# Mutations at the interface of a minibinder with a PemK/MazF toxin

Target, a bacterial PemK/MazF family toxin from a type II toxin-antitoxin system: MLRKTKRKIVLAPFPFDDLSSDKIRPALRLTRIIGTHRQTVLAYITSKVPPSPLTSDLILDSSHPDFALTGLKITSTLRIHLLYTIANDHILRELGELPPAFDAEVDERLRSLFELAS

Starting design, a 71-residue minibinder: DERRYETPNATAIARIERSGGKVRITVDAVSKKTGERGRFSVELNEAEFSEAQIRQQAQAAAFLLMSLYEQ

Structure prediction before any mutation:
């Protein structure tokens, strides 16, 4: 399983909508700072209903008692299979954190996407 | 389509394969220190994503896998 790091929800530029623009969106930070270019890996968060939902989609429901920890304003979908890299210093600010109640669901979805062996 | 990625502690090879309206992204990584191996695999609907988005997914998965070996 991927080593757990502090799972923060951040505002950052998102290249998937338009690779030539600075669209800013919430994302879940999955890794510490890595490599010589000081990058981190983010997972996409959207308030739109995915057109083709996958088992790796996780609903962050605004009615959940711990939802406020996220810093998000409305029910959103965490798309764990939609990853991107960014220089850590391009992160604009931290909105909140993944509530602990969702940690196991994120781990399960990461496990289904990754096969790790030693 | 295949690309190689490297950090001081790991290497990874990402492959992108298209068939029947689907795109399959696989990444295999290995630790330089321990020889431990990891793999990422996902299948996406090709129509939902641009070529640039698919390539970004493969790169991000490679960096995520290699990050397991940076500690």
């Amino acid at each position: 399983m991927l080593r757990k790091t502090k799972r923060k929800i951040v505002l950052a530029p998102f290249p998937f909508d338009d690779l030539s623009s600075d669209k800013i969106r919430p994302a879940l930070r999955l890794t510490r700072i890595i490599g010589t270019h000081r990058q981190t890996v983010l997972a996409y968060i959207t308030s739109k209903v995915p057109p083709s939902p996958l088992t790796s989609d996780l609903i962050l429901d605004s009615s959940h008692p711990d939802f406020a920890l996220t810093g998000l304003k409305i029910t959103s979908t965490l798309r764990i299979h939609l990853l991107y890299t960014i220089a850590n210093d391009h992160i604009l600010r931290e909105l909140g954190e993944l509530p602990p109640a969702f940690d196991a669901e994120v781990d399960e979805r990461l496990r289904s996407l990754f096969e790790l062996a030693s | 389509d295949e690309r190689r990625y490297e950090t001081p502690n790991a290497t990874a090879i990402a492959r992108i394969e298209r068939s029947g309206g689907k795109v399959r992204i696989t990444v295999d990584a290995v630790s330089k220190k321990t020889g431990e191996r990891g793999r990422f695999s996902v299948e996406l609907n090709e129509a939902e994503f641009s070529e640039a988005q698919i390539r970004q997914q493969a790169q991000a998965a490679a960096f995520l896998l290699m990050s397991l070996y940076e500690q």

The site includes the target's strand residues Leu82 to Thr85, its helical residues Leu113 and Phe114, and loops carrying Phe16, Ile34, Ser52 and His81. The binder pairs its fourth strand with the target backbone near Leu113 and lays its helix across Leu83 and Tyr84. The loop connecting that strand and helix reaches target Ser52 and Leu82.

All structures and outcomes here come from computational prediction, not from experiment. Each step mutates the running best binder and is judged against it.

## The fourth strand and the helix face

In step 1, E36L+F40I+Q57I+A60D is predicted to be damaging. The variant has no reliable pose, so only the old contacts offer clues. Binder Phe40 packs against target Leu113 and Phe114, Gln57 hydrogen-bonds to the backbone of target Leu83, and Ala60 rests on target Leu83 and Tyr84. Isoleucine cannot make that side-chain bond, and aspartate would bring charge to a largely nonpolar patch.

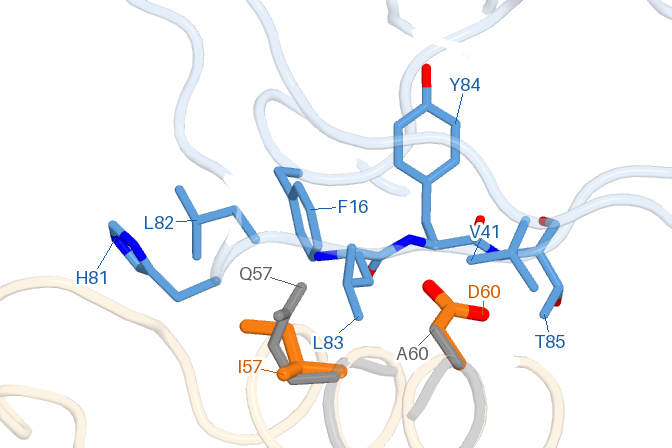
Q57I and A60D, overlaid on the earlier pose near target Leu82, Leu83 and Tyr84, with old side chains gray, new ones orange and target residues blue. These views use one predicted model apiece and draw its polar contacts as dashes; the discussion ignores those that don't recur across predictions.

Step 2, A61S+L65M, is predicted to be tolerated, and the running best stays. Binder Met65 packs against target Phe114 as leucine did, and Ser61, like alanine, only grazes the target. Binder Leu68 loses target Leu116 with no evident cost.

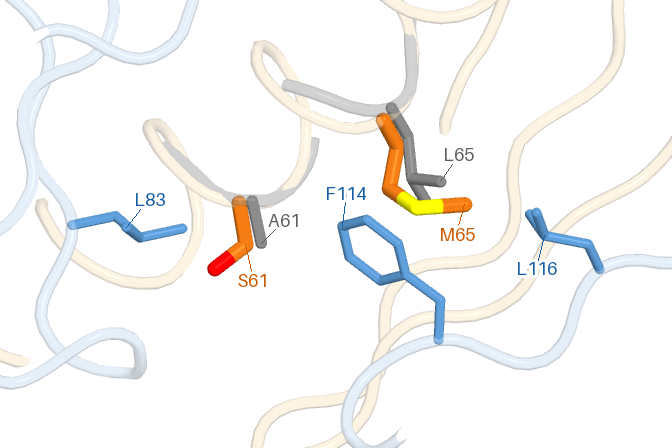
L65M and A61S beside target Leu83, Phe114 and Leu116.

With E48L+Q57K in step 3, predicted affinity decreases. The model cannot place this variant with confidence. Leucine removes the hydrogen bonds from binder Glu48 to target Ser52, while lysine puts a charge where binder Gln57 fitted against target Leu82 and Leu83. Either could be responsible.

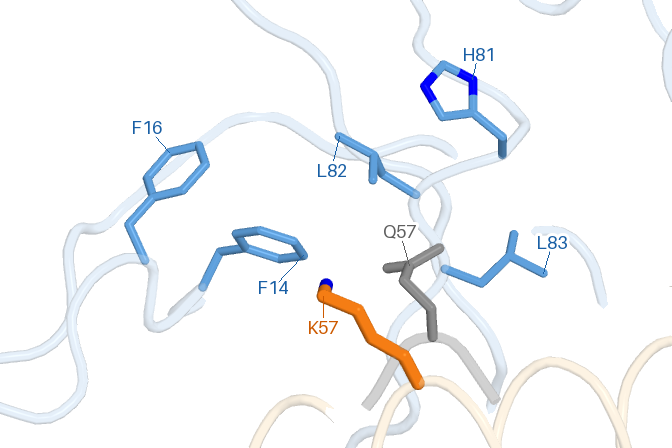
Q57K near target His81, Leu82 and Leu83.

Step 4 combines I16K+V27A+F40S+E70Q and is predicted to be damaging. Again the pose is uncertain. Serine removes the ring of binder Phe40 from target Leu113 and Phe114. Binder Ile16 and Val27 have no stable target contact, so any harm there may come through the fold. Binder Glu70 bonds to target Arg32 through its backbone, which glutamine could also do.

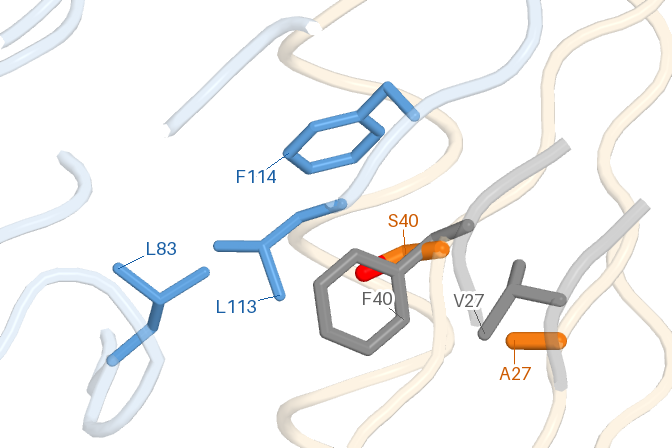
F40S and V27A, overlaid on the earlier pose near target Leu83, Leu113 and Phe114.

Predicted affinity decreases for R37Y+F40V+S41N+F63T in step 5. No dependable pose emerges. Binder Arg37 and Ser41 pair with the target through backbone atoms, so their side chains may matter less. The other mutations remove two aromatic rings, Phe40 from target Leu113 and Phe114, and Phe63 from target Ile34 and Thr85, plausibly leaving too little nonpolar surface to bury.

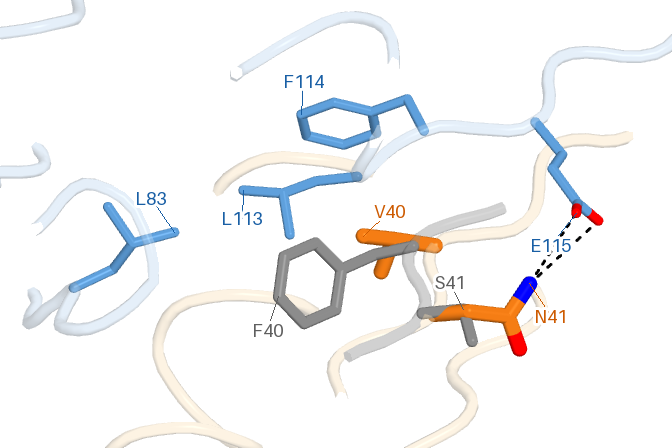
F40V and S41N beside target Leu113, Phe114 and Glu115.

## The helix and its flanks

In step 6, A58P+Y69F is predicted to be advantageous and becomes the running best. Neither helix position holds a steady target contact before or after, although binder Glu70 gains a salt bridge to target Arg32. Proline usually strains a helix, and the contacts do not explain how this pair helps.

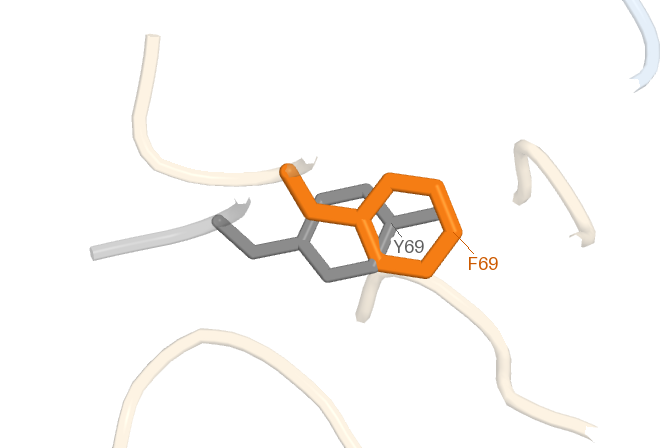
Y69F, with no target residue close enough to be drawn.

L44V, in step 7, leaves predicted affinity about the same and is not carried forward. Binder Leu44 only brushes target Leu54 and His81, and the shorter valine still brushes Leu54. The salt bridge to target Arg32 disappears, which suggests that it contributes little.

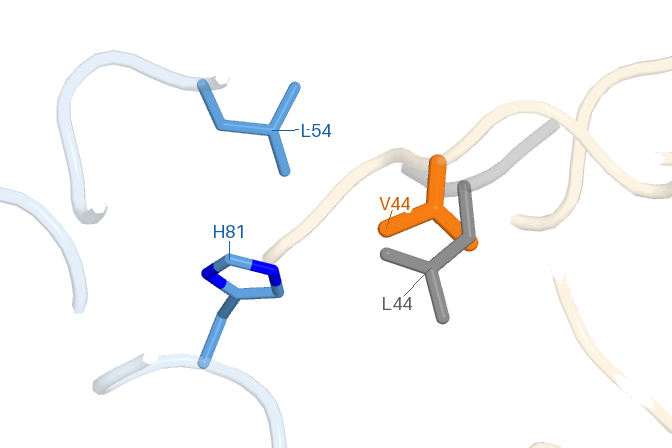
L44V next to target Leu54 and His81.

Step 8, L64P+Q71D, is predicted to be severely damaging. The variant cannot be docked confidently. Binder Leu64 sits among target Leu30, Val41, Leu83 and Phe114, and proline would both shrink this hydrophobic contact and distort the helix. It is the likelier cause, since binder Gln71 merely skims target Leu2 and Lys4, but the two are not tested separately.

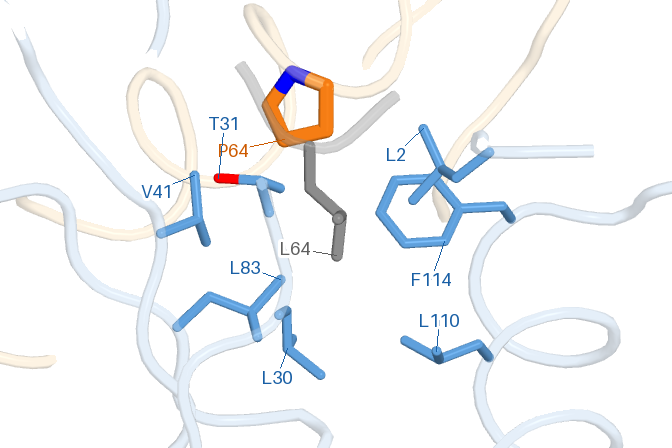
L64P among target Leu30, Val41, Leu83 and Phe114.

With Q59N in step 9, predicted affinity increases, and the mutation is kept. The shorter amide gives up the hydrogen bond to target Thr85, and binder Leu64 loses target Leu30. Elsewhere, binder Val42 gains target His81, while Asn45 and Glu48 add hydrogen bonds to target Ser52. The benefit may come from a small shift in how the binder sits.

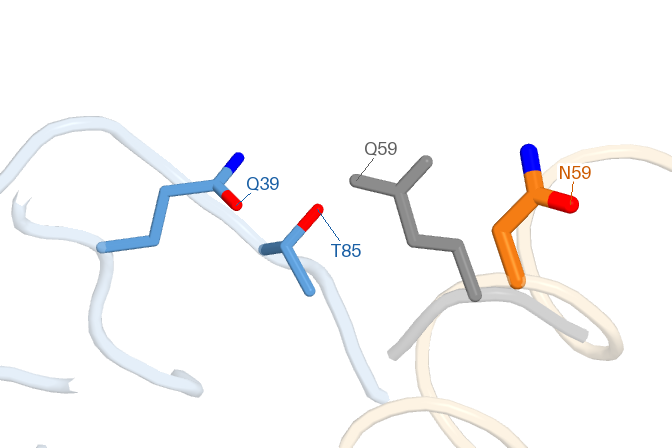
Q59N beside target Gln39 and Thr85.

## The connecting loop and the hydrophobic patch

R37Y+F40L+V42I+L68R, in step 10, is predicted to be damaging. Binder Leu40 still packs against target Leu113 and Phe114, but Ile42 meets target His81 and Leu113 more loosely than valine did. Binder Arg68 trades target Met1 and Leu116 for Phe114, bringing charge to a hydrophobic surface, while position 37 stays marginal. No single cause can be isolated.

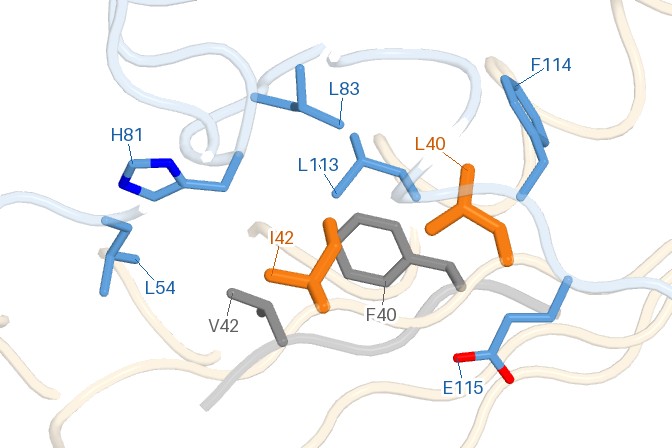
F40L and V42I near target His81, Leu83, Leu113 and Phe114.

In step 11, F49G+L68I decreases predicted affinity. Glycine removes the binder ring that lay on target Leu82, and the neighboring hydrogen bonds to target Ser52 vanish, perhaps because the loop becomes more flexible. Binder Ile68 also makes only glancing contact with target Met1 and Leu116, where leucine packed.

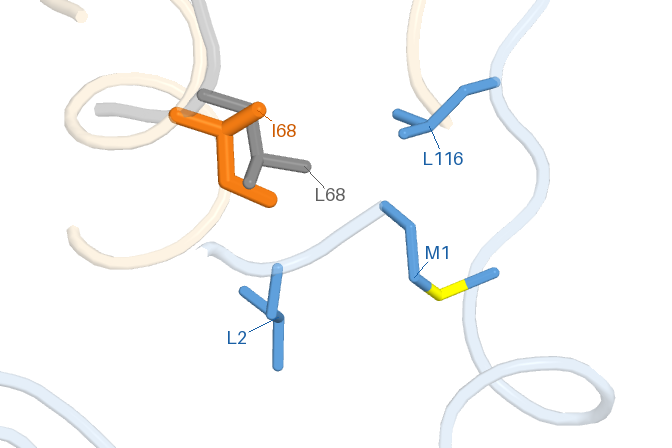
L68I beside target Met1, Leu2 and Leu116.

Step 12, E48D+L65S, is predicted to be advantageous and replaces the running best. Both shorter side chains give up contact: binder Asp48 loses the packing on target Pro51 and the hydrogen bonds to Ser52, and Ser65 hardly reaches target Phe114. Meanwhile, binder Phe40 gains target Leu83, Phe49 gains target His81, and Thr7 gains target Ile34. Trimming these positions may let the aromatic rings settle closer.

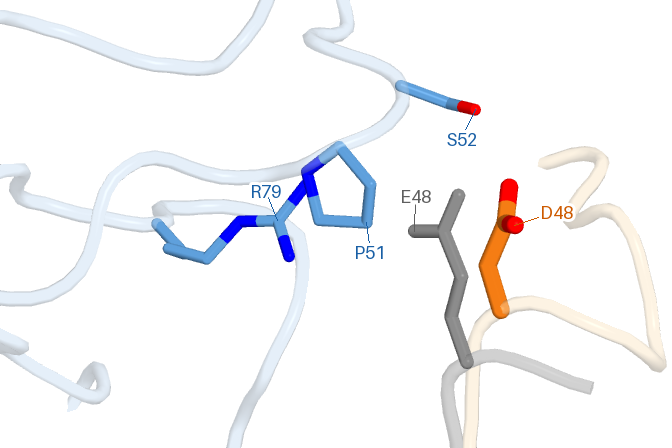
E48D near target Pro51, Ser52 and Arg79.

For F40S in step 13, predicted affinity decreases sharply. Binder Phe40 spans target Leu83, Leu113 and Phe114, whereas serine keeps only Phe114. Binder Gln57 and Leu68 also lose packing, on target Leu83 and Leu2 respectively. This mutation acts alone, so it ties the loss to position 40, where a small polar group probably leaves the hydrophobic patch underfilled.

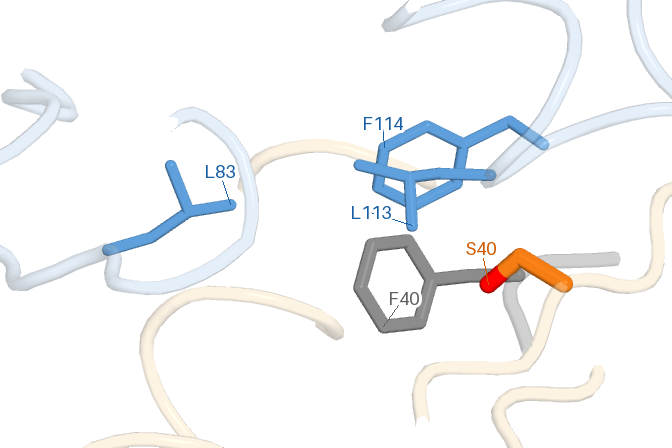
F40S against target Leu83, Leu113 and Phe114.

I16R+F40S+A60G+E70Q, in step 14, is predicted to be strongly damaging. The model finds no trustworthy pose. Glycine removes the binder methyl group resting on target Leu83 and Tyr84 and tends to weaken helices. However, F40S could account for a large loss by itself, so little can be concluded about the other three mutations.

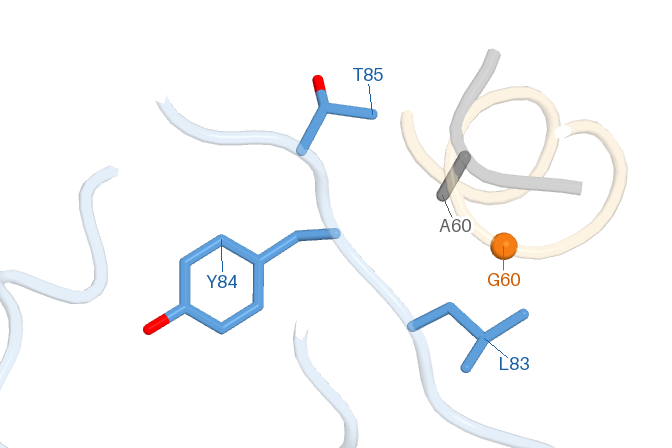
A60G, overlaid on the earlier pose near target Leu83, Tyr84 and Thr85.

In step 15, F40I+A60Q brings a large decrease in predicted affinity. The binding mode is unresolved. Isoleucine is hydrophobic but lacks the reach of a phenyl ring, and glutamine may be too large where binder Ala60 meets target Leu83 and Tyr84. Both positions contact target Leu83, and their effects cannot be separated.

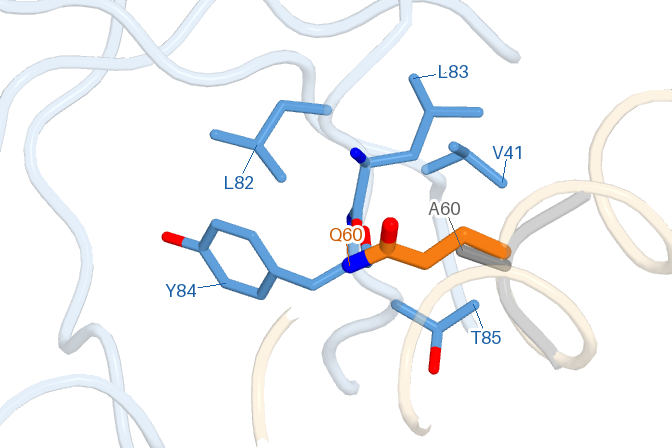
A60Q, overlaid on the earlier pose near target Val41, Leu83 and Tyr84.

## The helix ends and the surface around target His81

E70L is predicted to be damaging in step 16. In the running best, binder Glu70 packs against target Ile34 and its backbone hydrogen-bonds to target Arg3. Leucine keeps only a faint contact with Arg3, and binder Thr7 also loses target Ile34. An acidic residue may suit this arginine-bearing edge of the target better than a hydrophobic one.

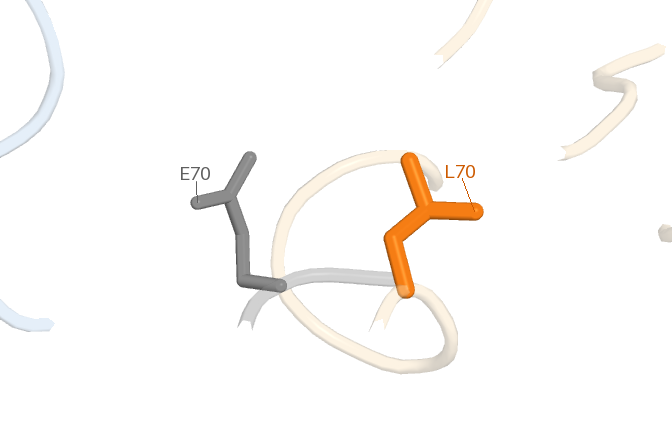
E70L, with the old binder overlaid on the new pose and no target residue close enough to be drawn.

Step 17, F40M+Q56S+N59Q+L64F, decreases predicted affinity. Binder Met40 shifts from target Leu83 and Leu113 toward Leu116, and the backbone bond from binder Ser41 to target Leu113 is lost. Binder Ser56 no longer reaches target Phe16, while Phe64 trades target Val41 for Thr31 and Leu110, possibly displacing the helix. Position 59 bonds to target Thr85 both before and after, as asparagine has regained that contact.

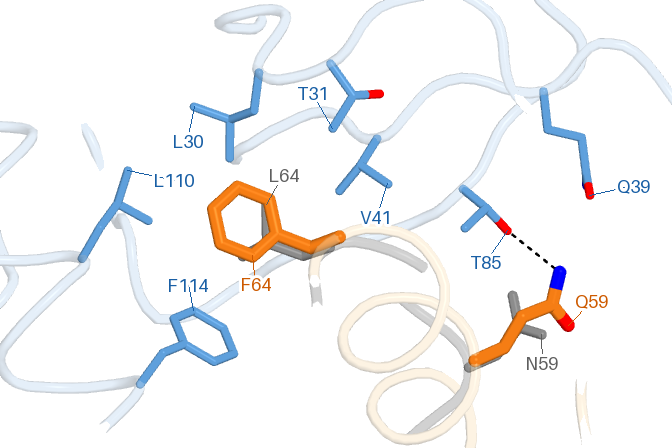
L64F and N59Q near target Leu30, Thr31, Thr85, Leu110 and Phe114.

With G38R+F49Y+A52E+N59Q in step 18, predicted affinity increases, and all four mutations are carried forward. Binder Tyr49 keeps the ring packing on target His81 and Leu82, extends it to Arg79, and hydrogen-bonds to Arg79 and His81. Binder Glu52 and Gln59 retain their contacts with target Phe16 and Thr85, and Arg38 just grazes target Phe114. The tyrosine hydroxyl is a plausible source of the gain, though it is not tested alone.

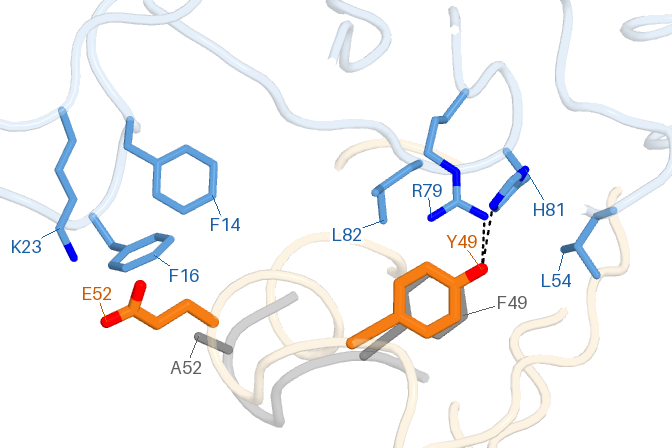
F49Y and A52E near target Phe16, Arg79, His81 and Leu82.

In step 19, Y49W+Q59N is predicted to be highly damaging. Binder Trp49 still covers target His81 and Leu82 but loses both hydrogen bonds and the packing on Arg79. New contacts from binder Arg38 and Arg39 to target Leu116 and Glu115 do not compensate. Asn59 keeps the bond to target Thr85 and was favorable earlier, which points to the loss of tyrosine as the likelier cause.

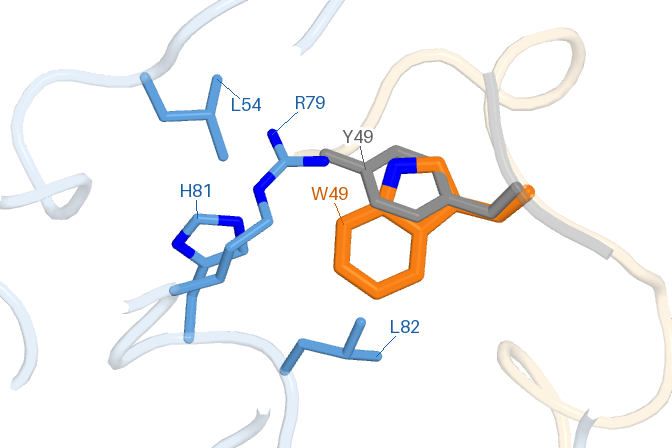
Y49W beside target Arg79, His81 and Leu82.

## The resulting interface

The best design is that of step 18, carrying G38R+E48D+F49Y+A52E+A58P+L65S+Y69F, with position 59 back at glutamine. Its modelled interface is confident, and its predicted affinity is far higher than that of the starting design.

Best design: DERRYETPNATAIARIERSGGKVRITVDAVSKKTGERRRFSVELNEADYSEEQIRQQPQAAAFLSMSLFEQ

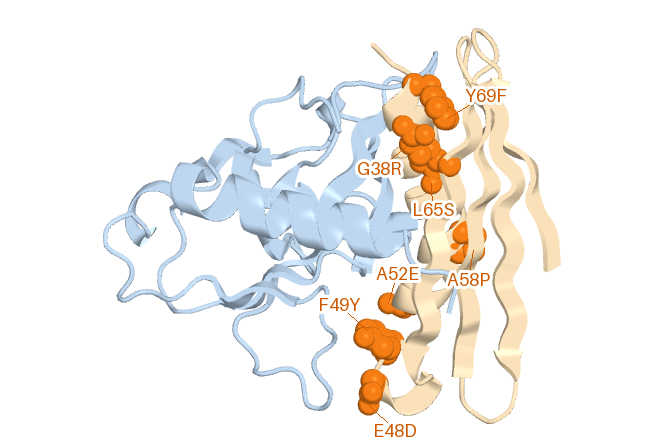
The whole final complex, with the target pale blue, the binder pale orange and the side chains that differ from the start as orange spheres.

## What the target wants from a binder

The predictions favor phenylalanine at binder position 40, spanning target Leu83, Leu113 and Phe114, with the adjacent Ser41 backbone paired to target Leu113. Every variant that replaces this ring fares worse, although only serine is tested alone. At binder position 49 they favor tyrosine, whose ring and hydroxyl suit the mixed surface of target Arg79, His81 and Leu82.

Along the binder helix, the favored pattern is Gln57 bonded to the target Leu83 backbone, a small Ala60 against target Leu83 and Tyr84, Phe63 on target Ile34 and Thr85, and leucines at 64 and 68 near target Phe114. This evidence comes from combined mutations and is less certain. Binder position 59 accepts either amide, position 70 prefers glutamate to leucine, and the short polar pair Asp48 and Ser65 is favored despite making little contact.

The predictions argue against a small polar residue at binder position 40 and, more tentatively, against glycine or tryptophan at 49, charge at 57, added bulk or charge at 60, and proline at 64.